How does a binder grip a site where greasy side chains lie among charged and polar groups? It must cover the former without leaving the latter stranded, away from water and without a partner. Our target is a YlxR domain-containing protein from Spiroplasma, and our binder is a nanobody, numbered sequentially rather than by an antibody scheme. All structures and effects here come from a prediction model, with no binding measured.

Target sequence: MIKKKEVLRKDIATGKMFPRNFLTRIVKNKKGEISVDLSYKAHGKGVYILLNEVSIKKLIQKSLLDRAYRTSINKNVYQKIEEELLALLKNE

Starting nanobody: QVQLQESGGGLVQAGSSLRLACAATGSFFYTPETGWYRQAPGKQRGMVAIIGTHGRTNYADSVKGRFTISRDNAKNTVYLQMNSLKPEDTATYYCHAVLVILRGGELPLSDYWGQGTQVTVSS

Folding the sequences together gives this model.
């Protein structure tokens, strides 16, 4: 059943709102480190994405983290995040 | 257009095992949650096991350690392995899925129920 009380968050790939627990969180901490956050609780600025190949490709091709965090993000950070997301997708 | 097809129910002796399967067919973009619910006569339908995003699972206390939910994404099928069955497990078992539907440029969430499969455990 669809849970009525889960917080809605925007999927950065589509711009549409989904329950948070249906999305994968990416977090930027105060040190500027960016990582995938499976707990939803890591401290920092979170952004959310649907976990599928189309969304992951768009994240990279459109530099969606640059827009979401309002700063230039290094290409090697994008590569690390892509690898983490693809690994999660393979195990889903 | 989306359909959930359940299979694997039956009549078994206490202590036996069964494996239920729920196959999803149709056009959808993403399936964040699939699970099994059961309903015995005179009772409300209750959660048995759910598998969600990142492969996270949740089980009713009454089935922990005996039932295992798993997912085969290549077949769009979710399984419930039911071991050490008890008469109290007798119920109609329903598959339930939450899907992000692919419909034009829209991606609405919808939930779907299967028709149910009977599991009867005799003592």
């Amino acid at each position: 059943m669809i849970k009525k009380k889960e917080v809605l968050r925007k999927d950065i790939a589509t711009g549409k709102m989904f329950p948070r627990n249906f999305l994968t969180r990416i977090v930027k901490n105060k040190k500027g480190e960016i990582s995938v956050d499976l707990s939803y609780k890591a401290h920092g600025k979170g952004v959310y994405i649907l976990l599928n190949e189309v969304s992951i490709k768009k994240l990279i091709q459109k530099s969606l983290l640059d827009r979401a965090y309002r700063t230039s993000i290094n290409k090697n950070v994008y590569q690390k995040i892509e690898e983490e997301l693809l690994a999660l997708l393979k195990n889903e | 257009q989306v359909q959930l097809q359940e299979s694997g129910g039956g009549l078994v002796q206490a202590g036996s095992s069964l494996r239920l399967a729920c196959a999803a067919t149709g056009s959808f973009f993403y399936t964040p949650e699939t699970g099994w619910y059961r309903q015995a006569p005179g009772k409300q339908r209750g959660m048995v096991a759910i598998i969600g995003t990142h492969g996270r699972t949740n089980y009713a206390d009454s089935v922990k350690g005996r039932f295992t939910i798993s997912r085969d994404n290549a077949k769009n099928t979710v399984y419930l392995q039911m071991n050490s069955l008890k008469p109290e497990d007798t119920a109609t078992y329903y598959c339930h899925a939450v899907l992000v539907i692919l419909r034009g440029g829209e991606l609405p969430l919808s939930d779907y129920w299967g028709q149910g499969t009977q599991v009867t455990v005799s003592s």

Each candidate makes substitutions in the working design, the best nanobody so far, and is compared with it.

Problem: What follows from Thr53 to Ile in CDR2, with Pro108 to Asp in CDR3? Thr53 hydrogen-bonds to the backbone of target Asn21 and rests on Phe22; Pro108 has no steady partner.

Solution: Predicted affinity rises, and both substitutions are kept. Ile53 lies against target Phe22 and Leu23, while Asp108 forms a salt bridge with target Lys16. Either the added nonpolar contact or the charge pair could be responsible.

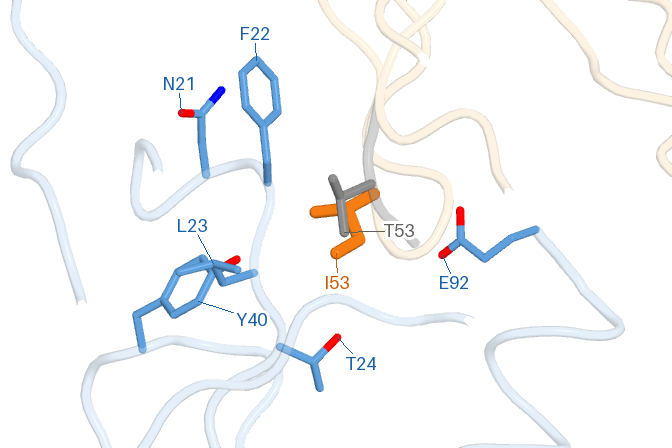
Thr53 to Ile near target Asn21, Phe22 and Leu23, with the old side chain gray, the new one orange and the target blue. The close-ups each come from a single predicted structure, whose polar contacts are dashed; the text counts only contacts that most of the models share.

Problem: Ile53 covers target Phe22 and Leu23, and CDR3's Val98 meets Phe22. What about Ile53 to Thr with Val98 to Ile?

Solution: Predicted binding is weaker. Thr53 regains its hydrogen bond but gives up the packing, and Ile98 adds target Ile2. Nonpolar contact may matter more at 53, though Ile98 could share the blame.

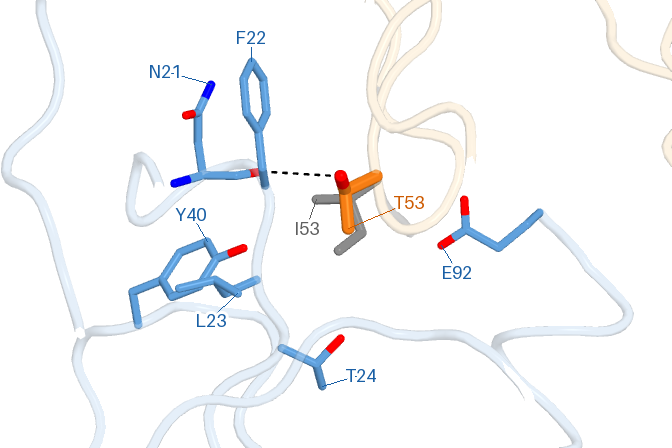
Ile53 to Thr near target Asn21, Phe22 and Leu23.

Problem: Asn58 in CDR2 makes no lasting target contact. What does Asn58 to Lys do?

Solution: This candidate is superior by the score and becomes the working design. Lys58 finds no steady partner either, so the contacts leave the gain unexplained.

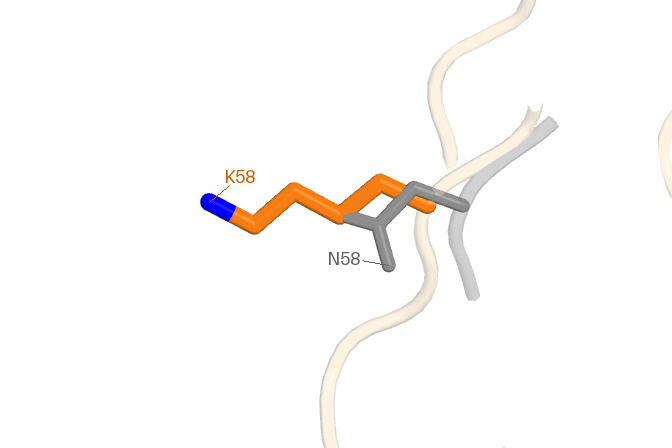
Asn58 to Lys, with no target residue near enough to draw.

Problem: In CDR3, Val100 touches target Leu50, and Leu109 touches Phe18, Phe22 and Leu50. How do Val100 to Leu and Leu109 to Ile fare?

Solution: Predicted affinity falls. Leu100 picks up target Phe18, but Ile109 retains only Phe22, and the binder's Asp108 loses its salt bridge. The loop's fit probably depends on side-chain shape as well as greasiness.

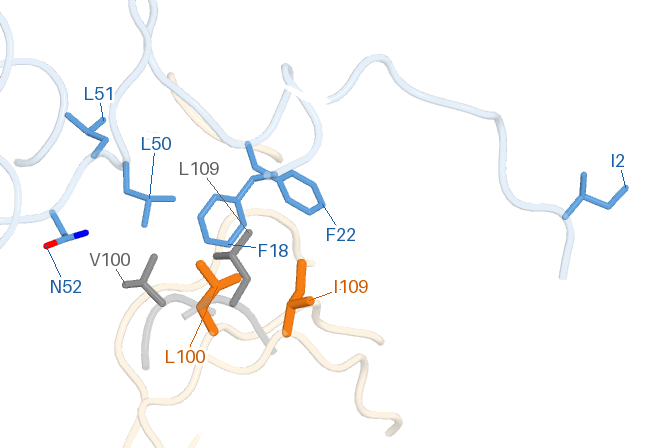
Val100 to Leu and Leu109 to Ile near target Phe18, Phe22 and Leu50.

Problem: Gly52 in CDR2 only grazes target Glu92. What happens with Gly52 to Tyr?

Solution: Predicted affinity is far lower, and the model cannot place the binder reliably. Perhaps a ring lacks room here, or the loop needs glycine's flexibility.

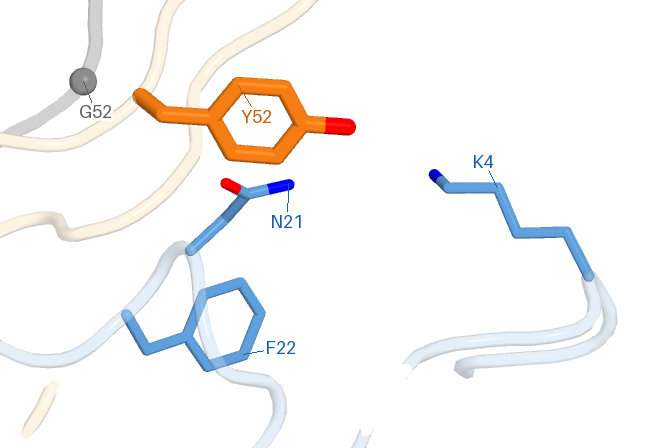
Gly52 to Tyr near target Lys4, Asn21 and Phe22.

Problem: CDR2's Arg56 hydrogen-bonds to the backbone of target Leu38. What is the effect of Arg56 to Gln?

Solution: Predicted affinity is essentially unchanged, and Arg56 stays. Gln56 holds no steady contact, suggesting that the hydrogen bond contributes little.

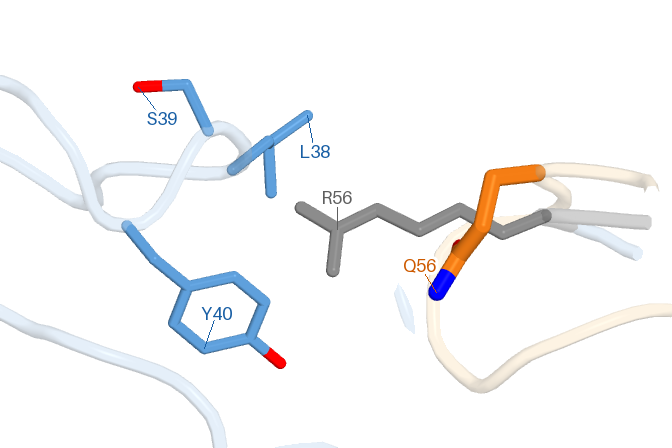
Arg56 to Gln near target Leu38, Ser39 and Tyr40.

Problem: Gly52 and Gly55 in CDR2 both brush target Glu92. What if Gly52 to Tyr accompanies Gly55 to Arg?

Solution: Predicted binding is much weaker. Tyr52 meets target Asn21 and Phe22, and Arg55 bonds to the Asn91 backbone, but the binder's Tyr30, Ile53 and Val100 lose target Leu89, Leu23 and Leu50, respectively. The added bulk seems to unseat existing packing.

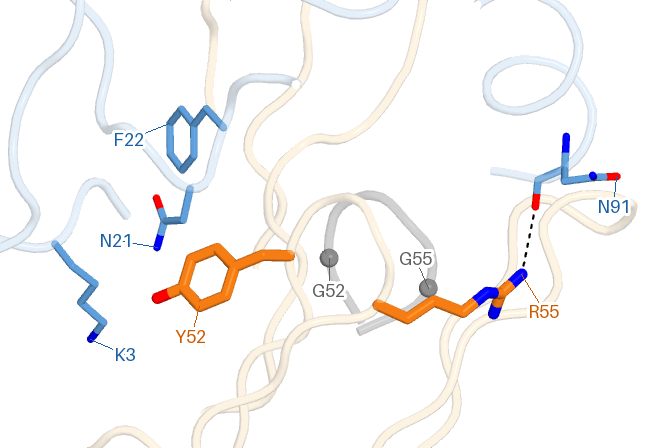
Gly52 to Tyr and Gly55 to Arg near target Asn21, Phe22 and Asn91.

Problem: Glu33 in CDR1 leans on target Phe22, while Arg56 bonds to target Leu38. Where do Glu33 to Asp and Arg56 to Tyr lead?

Solution: The pair is predicted to destabilize the complex greatly. Asp33 still touches target Phe22, and Tyr56 has no steady partner. Since Gln is tolerated at 56, the lost bond is an unlikely cause; the shorter acid or the new ring may be.

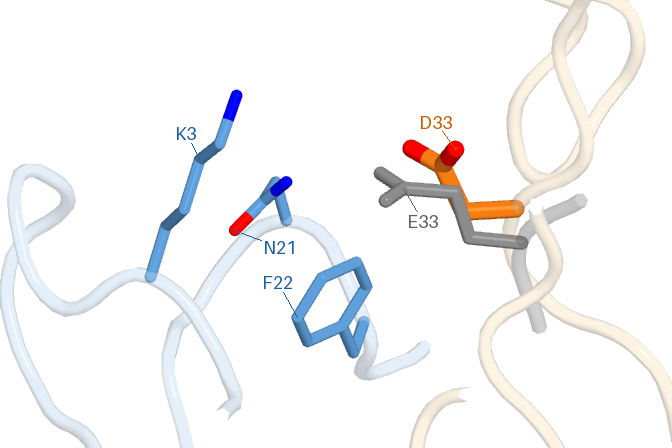
Glu33 to Asp near target Lys3, Asn21 and Phe22.

Problem: Ile53 now contacts target Asn21, Phe22 and Leu23, whereas CDR3's Asp111 has no regular partner. What comes of Ile53 to Trp with Asp111 to Trp?

Solution: The candidate is far inferior by the score, with no trustworthy arrangement of the complex. Tryptophan may overfill the space at 53, but the substitutions cannot be judged separately.

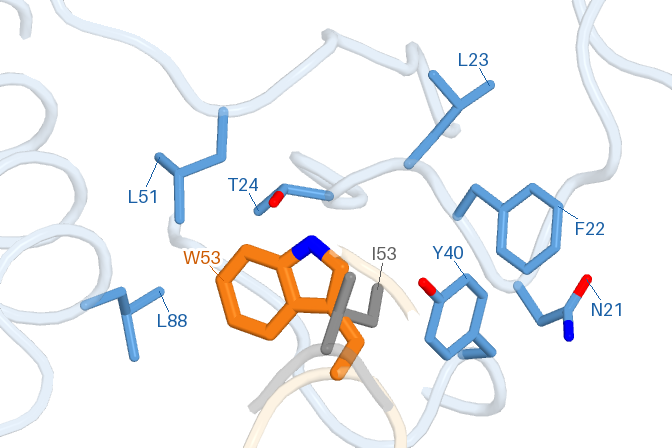
Ile53 to Trp near target Asn21, Phe22, Leu23 and Tyr40.

Problem: With Glu33 resting on target Phe22, what does Glu33 to Gly do alone?

Solution: Predicted affinity falls steeply, and the binder's placement becomes uncertain. Glycine may both remove useful packing and loosen CDR1.

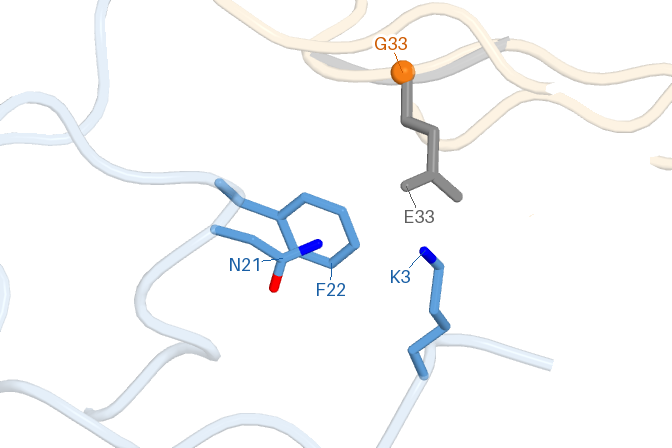
Glu33 to Gly, laid onto the working design's pose, near target Lys3, Asn21 and Phe22.

Problem: In CDR2, Ile50 lacks a steady contact and Gly52 skims target Glu92. How does Ile50 to Val with Gly52 to Arg compare?

Solution: Predicted affinity is lower. Neither new side chain engages the target steadily, although CDR3 gains contacts with target Met1, Ile2 and Lys16. Replacing Gly52 may again be costly, but Val50 is not tested alone.

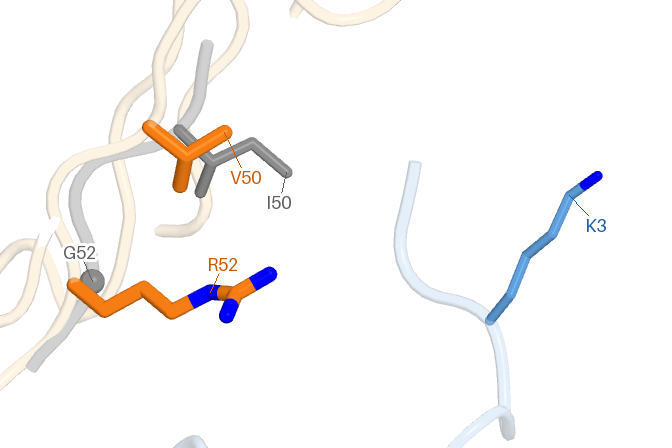
Ile50 to Val and Gly52 to Arg, with target Lys3.

Problem: Gly52 lies by target Glu92; in CDR3, His96 has no steady partner and Glu106 forms a salt bridge with target Lys16. What about Gly52 to Tyr, His96 to Phe and Glu106 to Tyr?

Solution: Predicted binding is far weaker, and no dependable pose emerges. Tyr52 alone does likewise, so we learn little about the others.

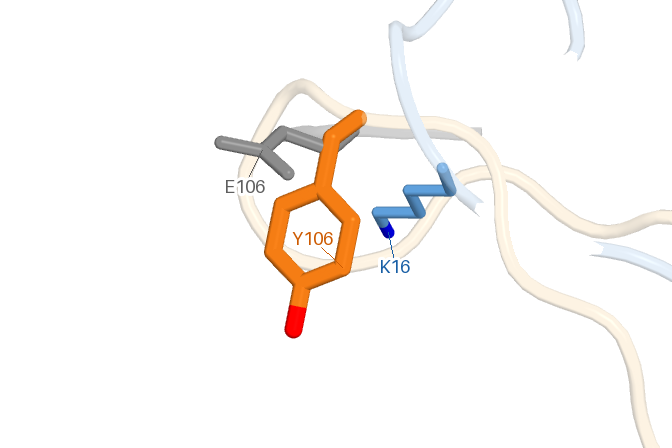
Glu106 to Tyr, laid onto the working design's pose, near target Lys16.

Problem: Gly55 scarcely reaches target Glu92. What does Gly55 to Arg do by itself?

Solution: It is predicted to destabilize the complex. Arg55 bonds to the backbone of target Asn91 and Glu92, yet the binder's Tyr30 loses target Leu89, and Val100 and Leu109 lose target Leu50. The polar gains apparently fail to repay the lost packing.

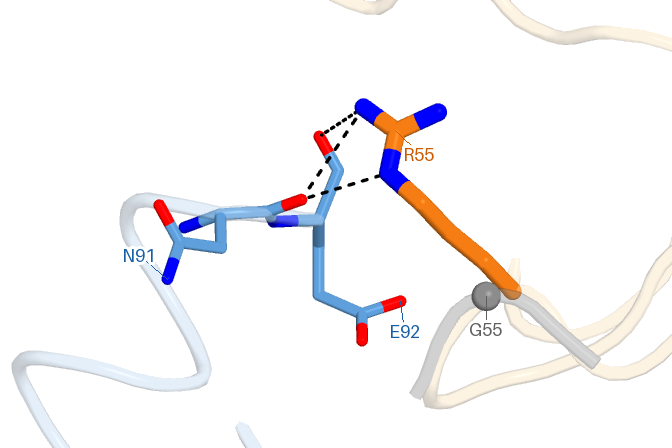
Gly55 to Arg near target Asn91 and Glu92.

Problem: Ile53 sits against target Asn21, Phe22 and Leu23, and Asp108 pairs with target Lys16. What results from Ile53 to Thr and Asp108 to Pro?

Solution: Predicted affinity falls sharply. Thr53 recovers its backbone hydrogen bond but leaves target Leu23, Pro108 makes no salt bridge, and CDR1 contacts shift. This supports the earlier pair without dividing the credit.

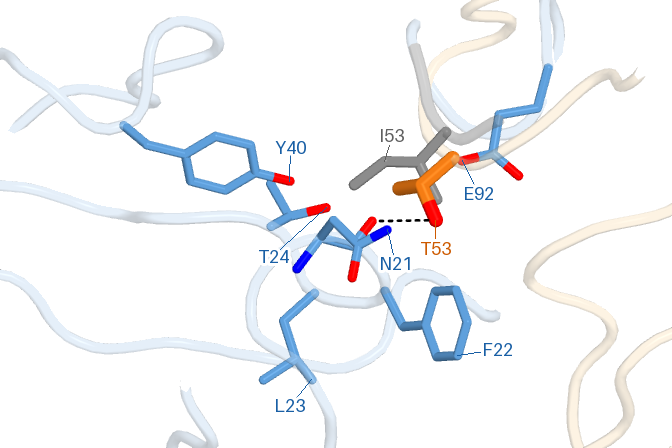
Ile53 to Thr near target Asn21, Phe22 and Leu23.

Problem: Given the salt bridge from Asp108 to target Lys16, what does Asp108 to Glu do?

Solution: Predicted affinity is much lower. Glu108 hardly meets target Lys16 despite carrying the same charge. The extra methylene probably misplaces the carboxylate or alters the loop.

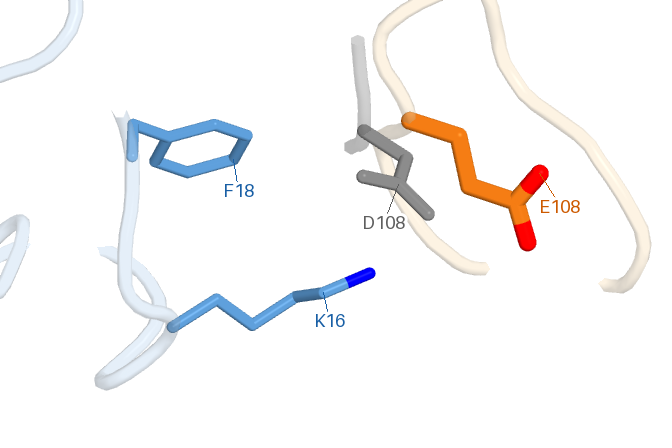
Asp108 to Glu near target Lys16 and Phe18.

Problem: In CDR1, Phe29 touches target Val54, while Tyr30 contacts target Leu51 and Leu89 and bonds to Glu92. Arg56 bonds to target Leu38. How do Phe29 to Leu, Tyr30 to Ser and Arg56 to Ile fare?

Solution: Predicted binding is stronger, and all are carried forward. Leu29 meets target Asn52 and Val54, Ser30 bonds to the target's Leu51 backbone, and Ile56 has no steady contact. The binder's Asn73 gains a bond to the target's Lys90 backbone, and its Leu107 reaches target Thr14. Smaller CDR1 side chains may allow closer seating, though no substitution is isolated.

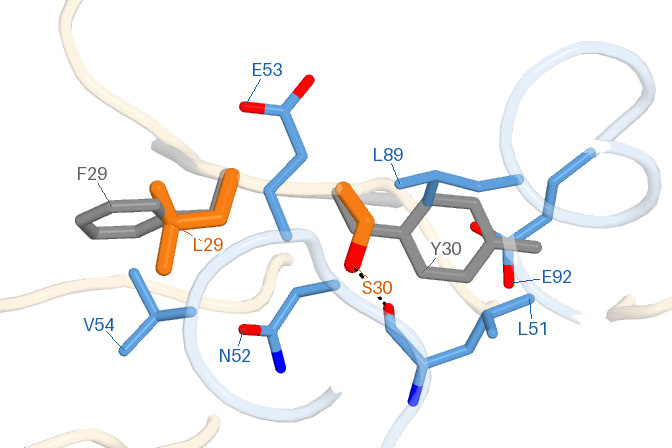
Phe29 to Leu and Tyr30 to Ser near target Leu51, Asn52, Val54 and Glu92.

Problem: Glu33 contacts target Phe22, and Ile56 is unpartnered. What follows from Glu33 to Lys with Ile56 to Arg?

Solution: Predicted affinity holds about level, so the working design stands. Lys33 still rests on target Phe22, and Arg56 bonds to the target's Leu38 backbone and touches Tyr40. Length may matter more than charge at 33, unless the substitutions offset each other.

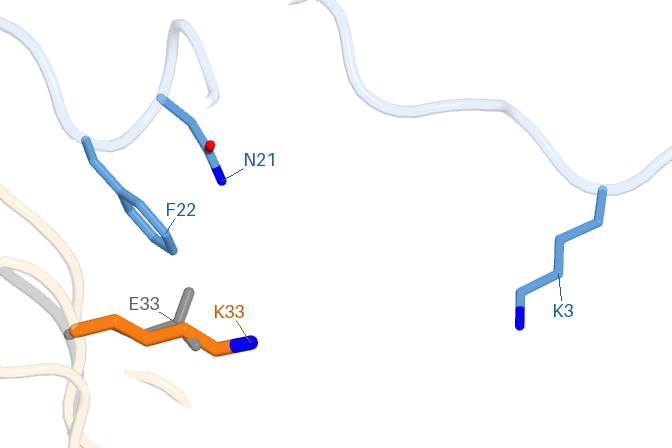
Glu33 to Lys near target Lys3, Asn21 and Phe22.

The best design overall carries Leu29, Ser30, Ile53, Ile56, Lys58 and Asp108. Its predicted affinity is far higher than the starting nanobody's, and its interface is confidently modelled.

Final nanobody: QVQLQESGGGLVQAGSSLRLACAATGSFLSTPETGWYRQAPGKQRGMVAIIGIHGITKYADSVKGRFTISRDNAKNTVYLQMNSLKPEDTATYYCHAVLVILRGGELDLSDYWGQGTQVTVSS

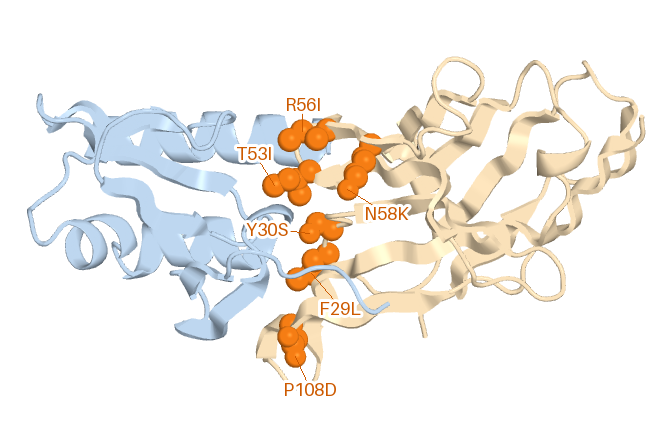
The final complex, with the target pale blue, the binder pale orange and the side chains that differ from the start as orange spheres.

What does this target want? The predictions favor covering its Phe22, Leu23, Phe18 and Leu50 with well-fitted nonpolar side chains: the binder's Pro32, Ile53, Val98, Val100 and Leu109, alongside a long side chain at 33. Around these, the binder's His54 bonds to target Thr24, while its Ser30, Arg71 and Asn73 bond to target backbone. Leu29 and Ser30 are favored together in CDR1, and position 56 accepts Arg, Gln or Ile. Lys58 helps for unclear reasons. Asp is preferred to Glu at 108, although its salt bridge is not among the final model's steady contacts.

The predictions argue against bulk in place of the binder's Gly52 and Gly55, against glycine at 33, and against gaining hydrogen bonds at the expense of nonpolar packing.